Nanobody variants against a WYL domain-containing protein

The starting design is a 123-residue nanobody (VHH) modeled against a WYL domain-containing protein from a Gammaproteobacteria bacterium. All structures and effects described here come from computational predictions of the interface, not from measurements. Numbering is sequential along each chain rather than by an antibody scheme.

Target: MDKSQCKEHARYMVTLRDEKGRLRPENFYVYRCYDDFMVVRFLDQDAFVHKLKYDDVVKVVKVTDVPLEKRYLLPEALLAKDNWKDKEVLHIYATSPGLGK

Starting design: QVQLVESGGGLAKPGGSLRLSCVATGTIPRDNIMGWYRQAPGKDRELVAEITSGGKTNYADSVKGRFTISRDDAKNAVYLQMSDLKSEDTAVYYCNITLLGRGRGSIRVSPYWGQGTRVTVSS

In silico complex, binder last:
Amino acid sequence: MDKSQCKEHARYMVTLRDEKGRLRPENFYVYRCYDDFMVVRFLDQDAFVHKLKYDDVVKVVKVTDVPLEKRYLLPEALLAKDNWKDKEVLHIYATSPGLGK
Amino acid sequence: QVQLVESGGGLAKPGGSLRLSCVATGTIPRDNIMGWYRQAPGKDRELVAEITSGGKTNYADSVKGRFTISRDDAKNAVYLQMSDLKSEDTAVYYCNITLLGRGRGSIRVSPYWGQGTRVTVSS
């Protein structure tokens, strides 16, 4: 998969390559399309938002646009590119001034 | 669990001001994002403003310079100061708090929503 095939607020039925190189079917919803990766939610997972590289999507089986009333809403601060670039520490996890060290 | 109680909605004239308040009850983890969303008749719910626990803010383009979000962590509260109100600001305004869990390449996300407070701007 590449960026040109990515649509925000669409559901994808795909074949993914896992960390062990095994192929498996997956369904995900796209929040953001970035140059090398997407920010997604896997539909069979409870409440996790993930970084997903286009290179890990081996085959796109089906794409379904999600109507406006059924779209998932998340804070912009969570979805912003800088939170997902690299590093383990996301900017939004900064401590409050009264509780910081 | 988290419960949210909104207040401060009502009727305003164009050019007027309103202040929305939202108080969260329960235990609120430090890693969170508080925000205001709105839904006008016949439209979908949209972001108005948000503020992180670190104080970073984001605004919808349509409200920049007119609305100000703030938070008071001692009270578990988030506020939306609305100034220079326009008829297109007429909507139900919803408070949100989104709790965040740590992860590598993933984030656990737990959103909580208020029941909404109506804002009507009309002459």

The binder's CDR3 lies alongside a target strand, with G105, I107 and V109 making backbone hydrogen bonds to the target's K51, V49 and A47. The side chains of I107 and V109 reach a hydrophobic patch that includes the target's V49, L74, L78 and W84. Nearby, the binder's I33, E50 and T98 gather around the target's P75, and framework residues meet its L68, L73 and E76. Each variant is made from, and compared with, the working design, meaning the best one so far.

The first variant combines E50S and G105L. E50 rests against the target's P75 and E76 and hydrogen bonds to the backbone of E76 and A77, while G105 pairs with the target's K51. Introducing these mutations sharply lowers predicted affinity, and neither is kept. The binder shifts, S50 finds no lasting partner, and L105 trades the strand bond for contact with the target's I92. Two sets of hydrogen bonds disappear together, so either loss could be responsible.

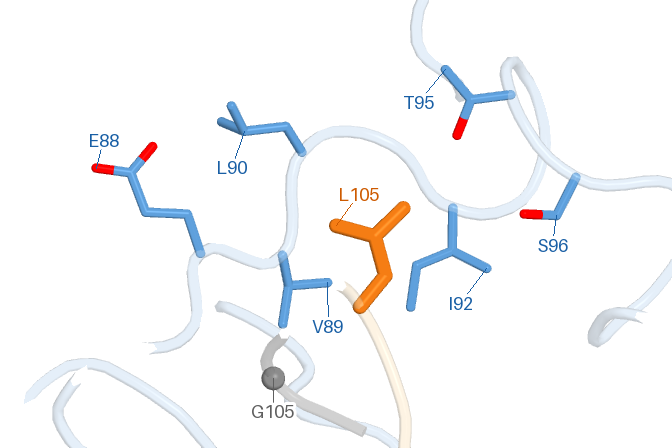
G105L near the target's L90 and I92, with the old side chain gray, the new one orange and target residues blue. Here and below, any dashes link polar atoms that lie close in one sampled model; the discussion ignores those that don't recur across predictions.

Next come I33P and R104D. I33 touches the target's P75 and L78, and R104 only grazes its E88. When the pair is modeled, the complex is strongly destabilized, so both are dropped. In the shifted pose, P33 retains the target's P75 but loses L78, and D104 has no steady partner. Reduced hydrophobic contact at 33 is a plausible cause, though the charge reversal may contribute.

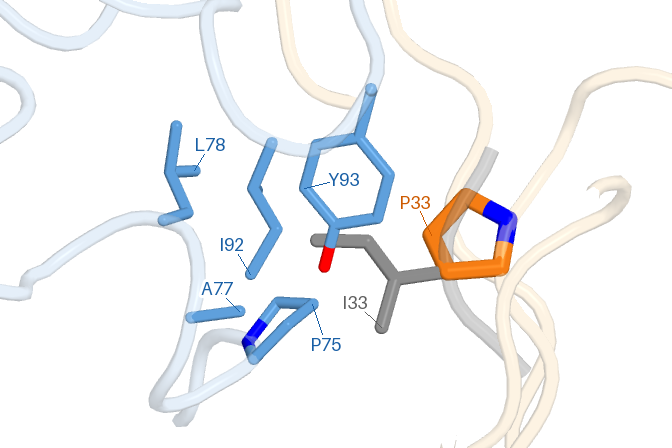
I33P beside the target's P75, A77 and L78.

R30Y, L100I and R104Y are tried together. R30 contacts the target's L99, L100 contacts its L78 and Y93, and R104 brushes its E88. The predicted verdict is an equivalent binder, and the working design stands. Neither tyrosine settles against the target, and I100 keeps only the L78 contact. As the pose moves, the binder's N58 reaches the target's E76 and R102 hydrogen bonds to its N83, perhaps offsetting the losses.

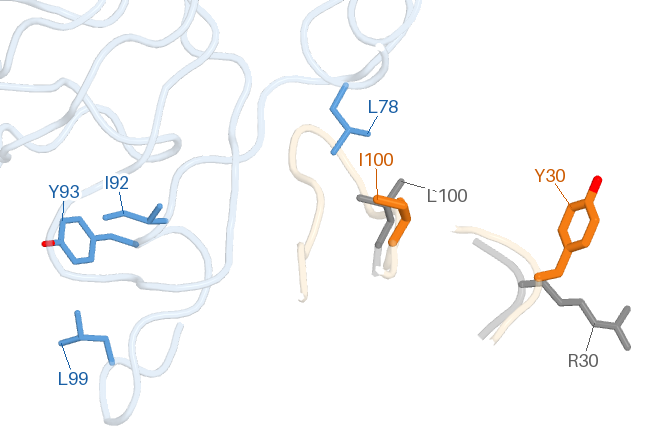
L100I and R30Y with the target's L78, I92, Y93 and L99.

T52I and S53Y alter CDR2, where T52 lightly touches the target's A77 and I92, and S53 its A94. Introducing them is expected to leave binding intact, and they are not carried forward. I52 remains peripheral, while Y53 meets the target's Y93 and the binder's N32 gains a backbone hydrogen bond to that residue. These extra contacts bring no evident benefit.

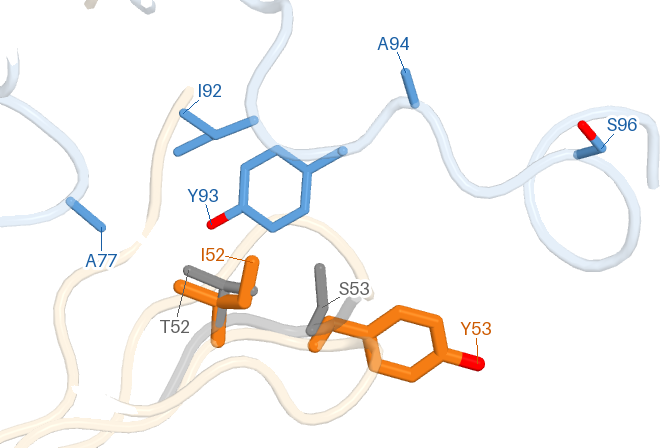
S53Y and T52I near the target's A77, I92, Y93 and A94.

R104A is paired with V109Y. R104 skims the target's E88, whereas V109 bonds to the backbone of its A47 and sits against V49, L74 and L78. The mutations leave the nanobody a stronger predicted binder, and both enter the working design. Y109 preserves valine's contacts and also lies against the target's A47 and F48, while A104 just reaches its V89. The pose shifts, adding a bond from R102 to the target's N83 but giving up contacts with its Y93 and L73. The larger ring may fill the hydrophobic patch better, although its effect is not isolated.

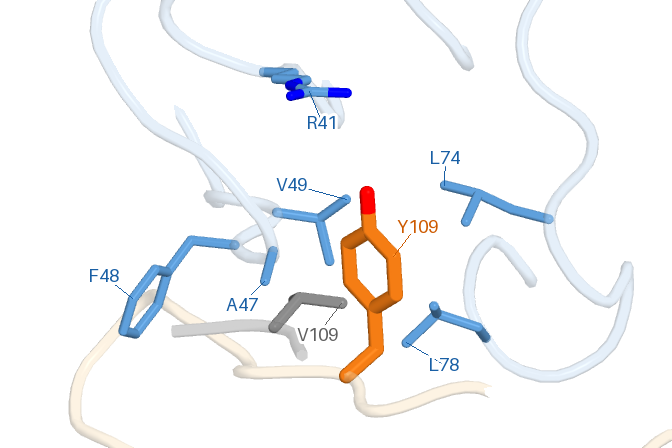
V109Y among the target's A47, F48, V49, L74 and L78.

The next variant carries L99E with the reversions A104R and Y109V. The binder's L99 has no stable contact, A104 grazes the target's V89, and Y109 spans its A47, F48, V49, L74 and L78. The prediction is that this variant probably binds worse, and it is set aside. V109 keeps its backbone bond but otherwise touches only the target's V49 and L74, and R102 loses its bond to the target's N83. E99 has no partner and R104 hardly any. The result fits a preference for tyrosine at 109, without separating it from the other changes.

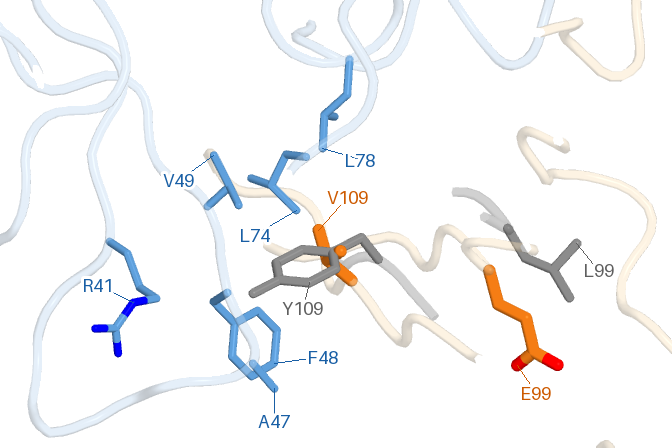
Y109V and L99E, shown with the target's A47, F48, V49, L74 and L78.

P111R replaces a CDR3 proline that has no steady contact with the target. Introducing it raises predicted affinity, and it joins the working design. R111 hydrogen bonds to the backbone of the target's L73 and lies along L74 and P75. The gain belongs to this one mutation, probably because a long side chain can cover nonpolar surface that proline leaves unused while the residue also adds a polar bond.

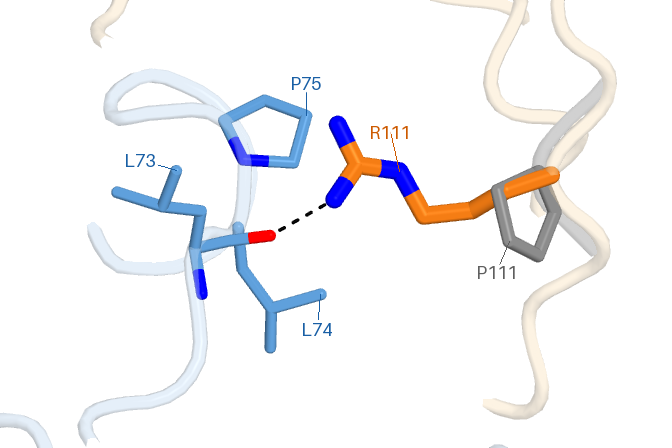
P111R beside the target's L73, L74 and P75.

M34K, S53I and G103F change three residues, none in lasting contact with the target. When they are modeled, the complex is stabilized, and all three are carried forward. K34 and I53 still have no steady partner, but F103 meets the target's F48, which Y109 now releases. Contact between the two aromatic rings is the most visible explanation, though indirect effects of the other mutations remain possible.

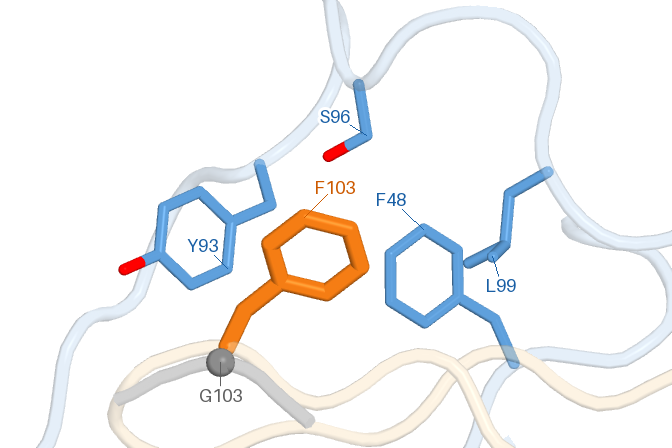
G103F with the target's F48, Y93, S96 and L99.

E50D, S106Q and S110D follow. E50 bonds to the backbone of the target's E76 and A77, S106 touches its F48 and H50, and S110 has no regular partner. The computed verdict is a severely impaired binder, and the variant is discarded. No reliable pose emerges, so its contacts cannot be read. Aspartate may be too short to reach the backbone as glutamate does, but the other mutations could also matter.

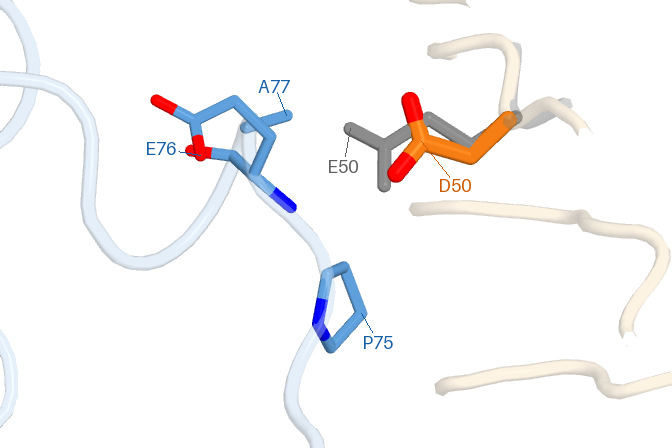
E50D near the target's P75, E76 and A77, with the variant overlaid on the earlier pose.

I33D is combined with E50P. I33 now touches the target's P75, A77 and L78, next to the backbone bonds made by E50. Introducing the pair is expected to lower binding greatly, and neither is retained. The model cannot place this binder with confidence. Aspartate would put charge against a nonpolar surface, and proline would remove the hydrogen-bonding side chain and could distort the binder's strand.

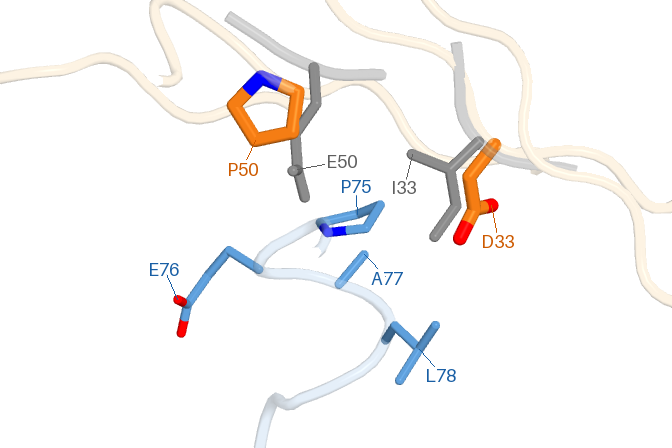
I33D and E50P near the target's P75, E76, A77 and L78, overlaid on the earlier pose.

L99E returns, this time with S106A. The binder's L99 has no steady partner, and S106 touches the target's F48 and H50. The mutations leave an equally good predicted binder, so the working design is unchanged. E99 stays out of contact, and A106 retains only the target's H50. This tolerance suggests that the earlier decline with L99E owed more to the reversions at 104 and 109.

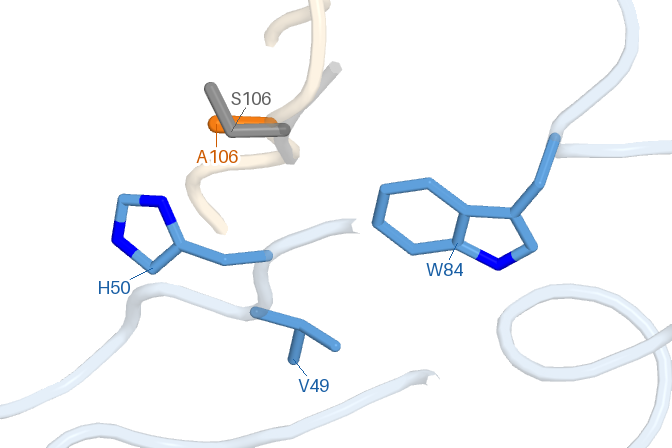
S106A beside the target's V49, H50 and W84.

S106A is then tested alone, removing the hydroxyl of the serine beside the target's F48 and H50. In the prediction, this variant probably binds about equally, and it is not adopted. A106 again keeps the H50 contact and loses F48, so neither the hydroxyl nor that contact seems essential.

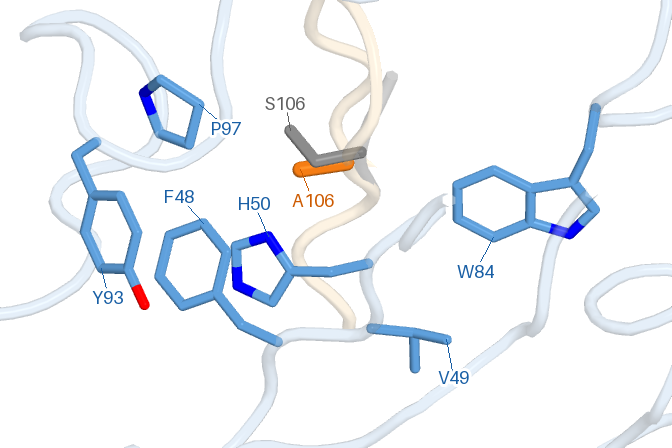
S106A with the target's F48, V49, H50 and W84.

R108T shortens a side chain that lies against the target's F48. Introducing it greatly lowers predicted affinity, so arginine stays. T108 touches the target's H91 instead, and the binder's S106 also loses F48. Since S106A gives up that second contact harmlessly, the arginine itself is the likelier loss. Its long chain and flat, charged tip suit an aromatic ring in a way threonine cannot match.

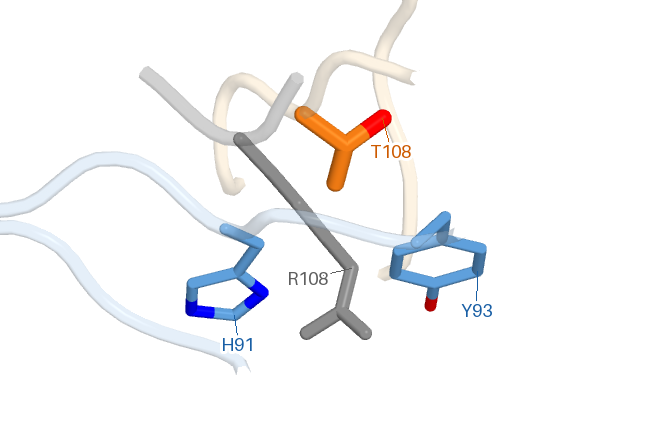
R108T near the target's H91 and Y93.

G101L adds bulk at a CDR3 glycine with no lasting target contact. When it is modeled, the complex is essentially unaffected, and the mutation is left out. L101 finds no partner, and the binder's I107 loses touch with the target's L78 at no apparent cost.

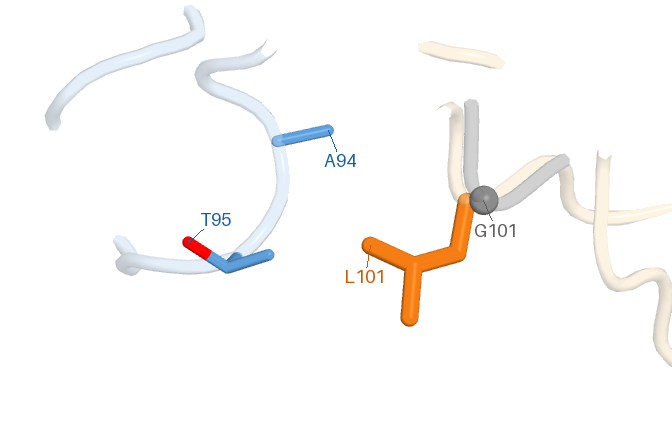
G101L near the target's A94 and T95.

S106A is next paired with S110I. S106 contacts the target's F48 and H50, while S110 has no stable partner. The predicted verdict is an equivalent binder, and neither mutation is kept. A106 holds the target's H50 and I110 reaches its L99, near the end of the chain, but this added hydrophobic contact appears to count for little.

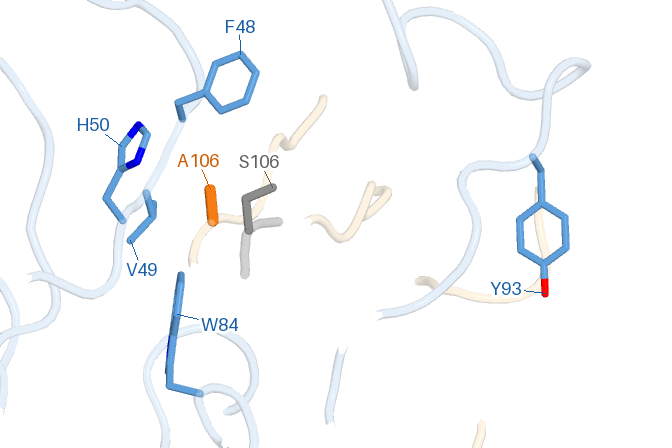
S106A with the target's F48, V49, H50, W84 and Y93.

F103Y, R108G and R111Y are made together. F103 and R108 both contact the target's F48, and R111 bonds to its L73 backbone while covering L74 and P75. Introducing the three is expected to lower binding substantially, and all are dropped. Y103 keeps the target's F48 and adds S96, Y111 keeps its L73 and L74 but loses P75, and G108 makes only glancing contacts. Losing R108 is the leading suspect, given the result with R108T, though the tyrosines may share the cost.

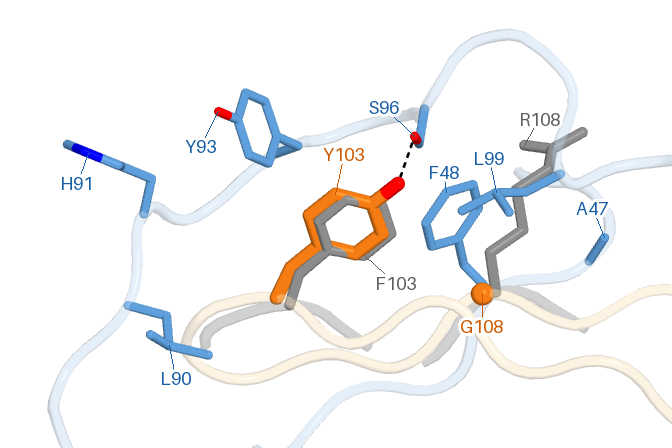
F103Y and R108G around the target's A47, F48, Y93 and S96.

G54A adds a methyl group at a CDR2 position without steady target contact. It leaves an equally good predicted binder and is not taken up. A54 also stays clear of the target, which likely explains the indifference.

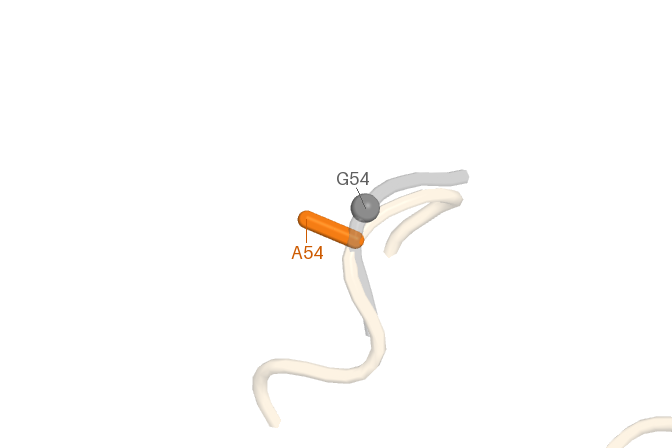
G54A, with no target residue close enough to be drawn.

I107R changes a residue that bonds to the backbone of the target's V49 and nestles against its L78 and W84. The prediction is that this variant probably binds far worse, and isoleucine is retained. No trustworthy pose is found. A likely reason is that a long, charged side chain fits poorly in this hydrophobic site, which could also disrupt the strand pairing.

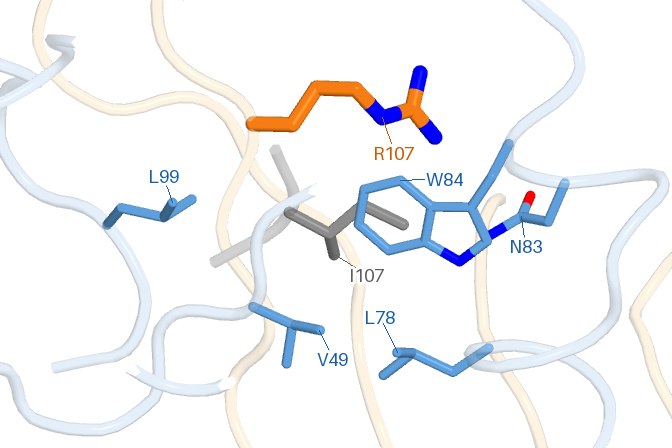
I107R near the target's V49, L78 and W84, overlaid on the earlier pose.

The best design overall carries M34K, S53I, G103F, R104A, V109Y and P111R. It is predicted to bind far better than the starting design, and its interface is modeled with confidence.

Final design: QVQLVESGGGLAKPGGSLRLSCVATGTIPRDNIKGWYRQAPGKDRELVAEITIGGKTNYADSVKGRFTISRDDAKNAVYLQMSDLKSEDTAVYYCNITLLGRFAGSIRYSRYWGQGTRVTVSS

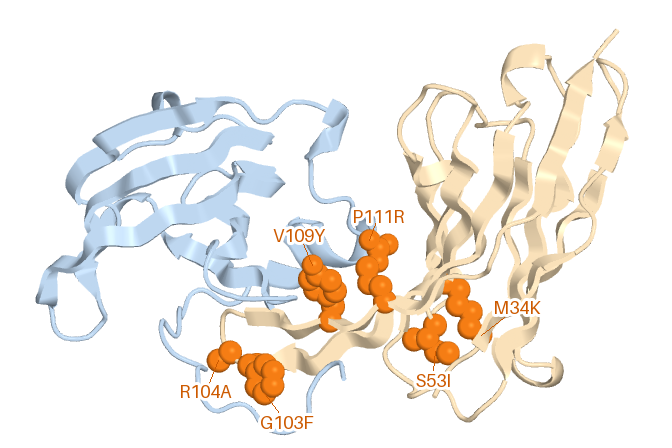
The final complex, with the target pale blue, the binder pale orange and side chains that differ from the start as orange spheres.

For this target, the predictions favor a CDR3 whose positions 105, 107 and 109 pair with the backbone of the target's K51, V49 and A47. They favor hydrophobic isoleucine at 107 against the target's L78 and W84, arginine at 108 against its F48, and arginine at 111 along L73 to P75, each supported by a single mutation. Tyrosine at 109 and phenylalanine at 103 also look favorable, though both arrive with other changes. Around the target's P75 to L78, the models prefer isoleucine at binder position 33 and a glutamate at 50 that reaches the backbone, again on evidence from combined mutations.

The changes to avoid, by these predictions, are charge at 107, a short side chain at 108, and probably replacement of I33, E50 or G105. Binder positions 54, 99, 101 and 106 tolerate E or small nonpolar substitutions as tested (G54A, L99E, G101L and S106A), and added contacts with the target's Y93 or L99 show no predicted benefit.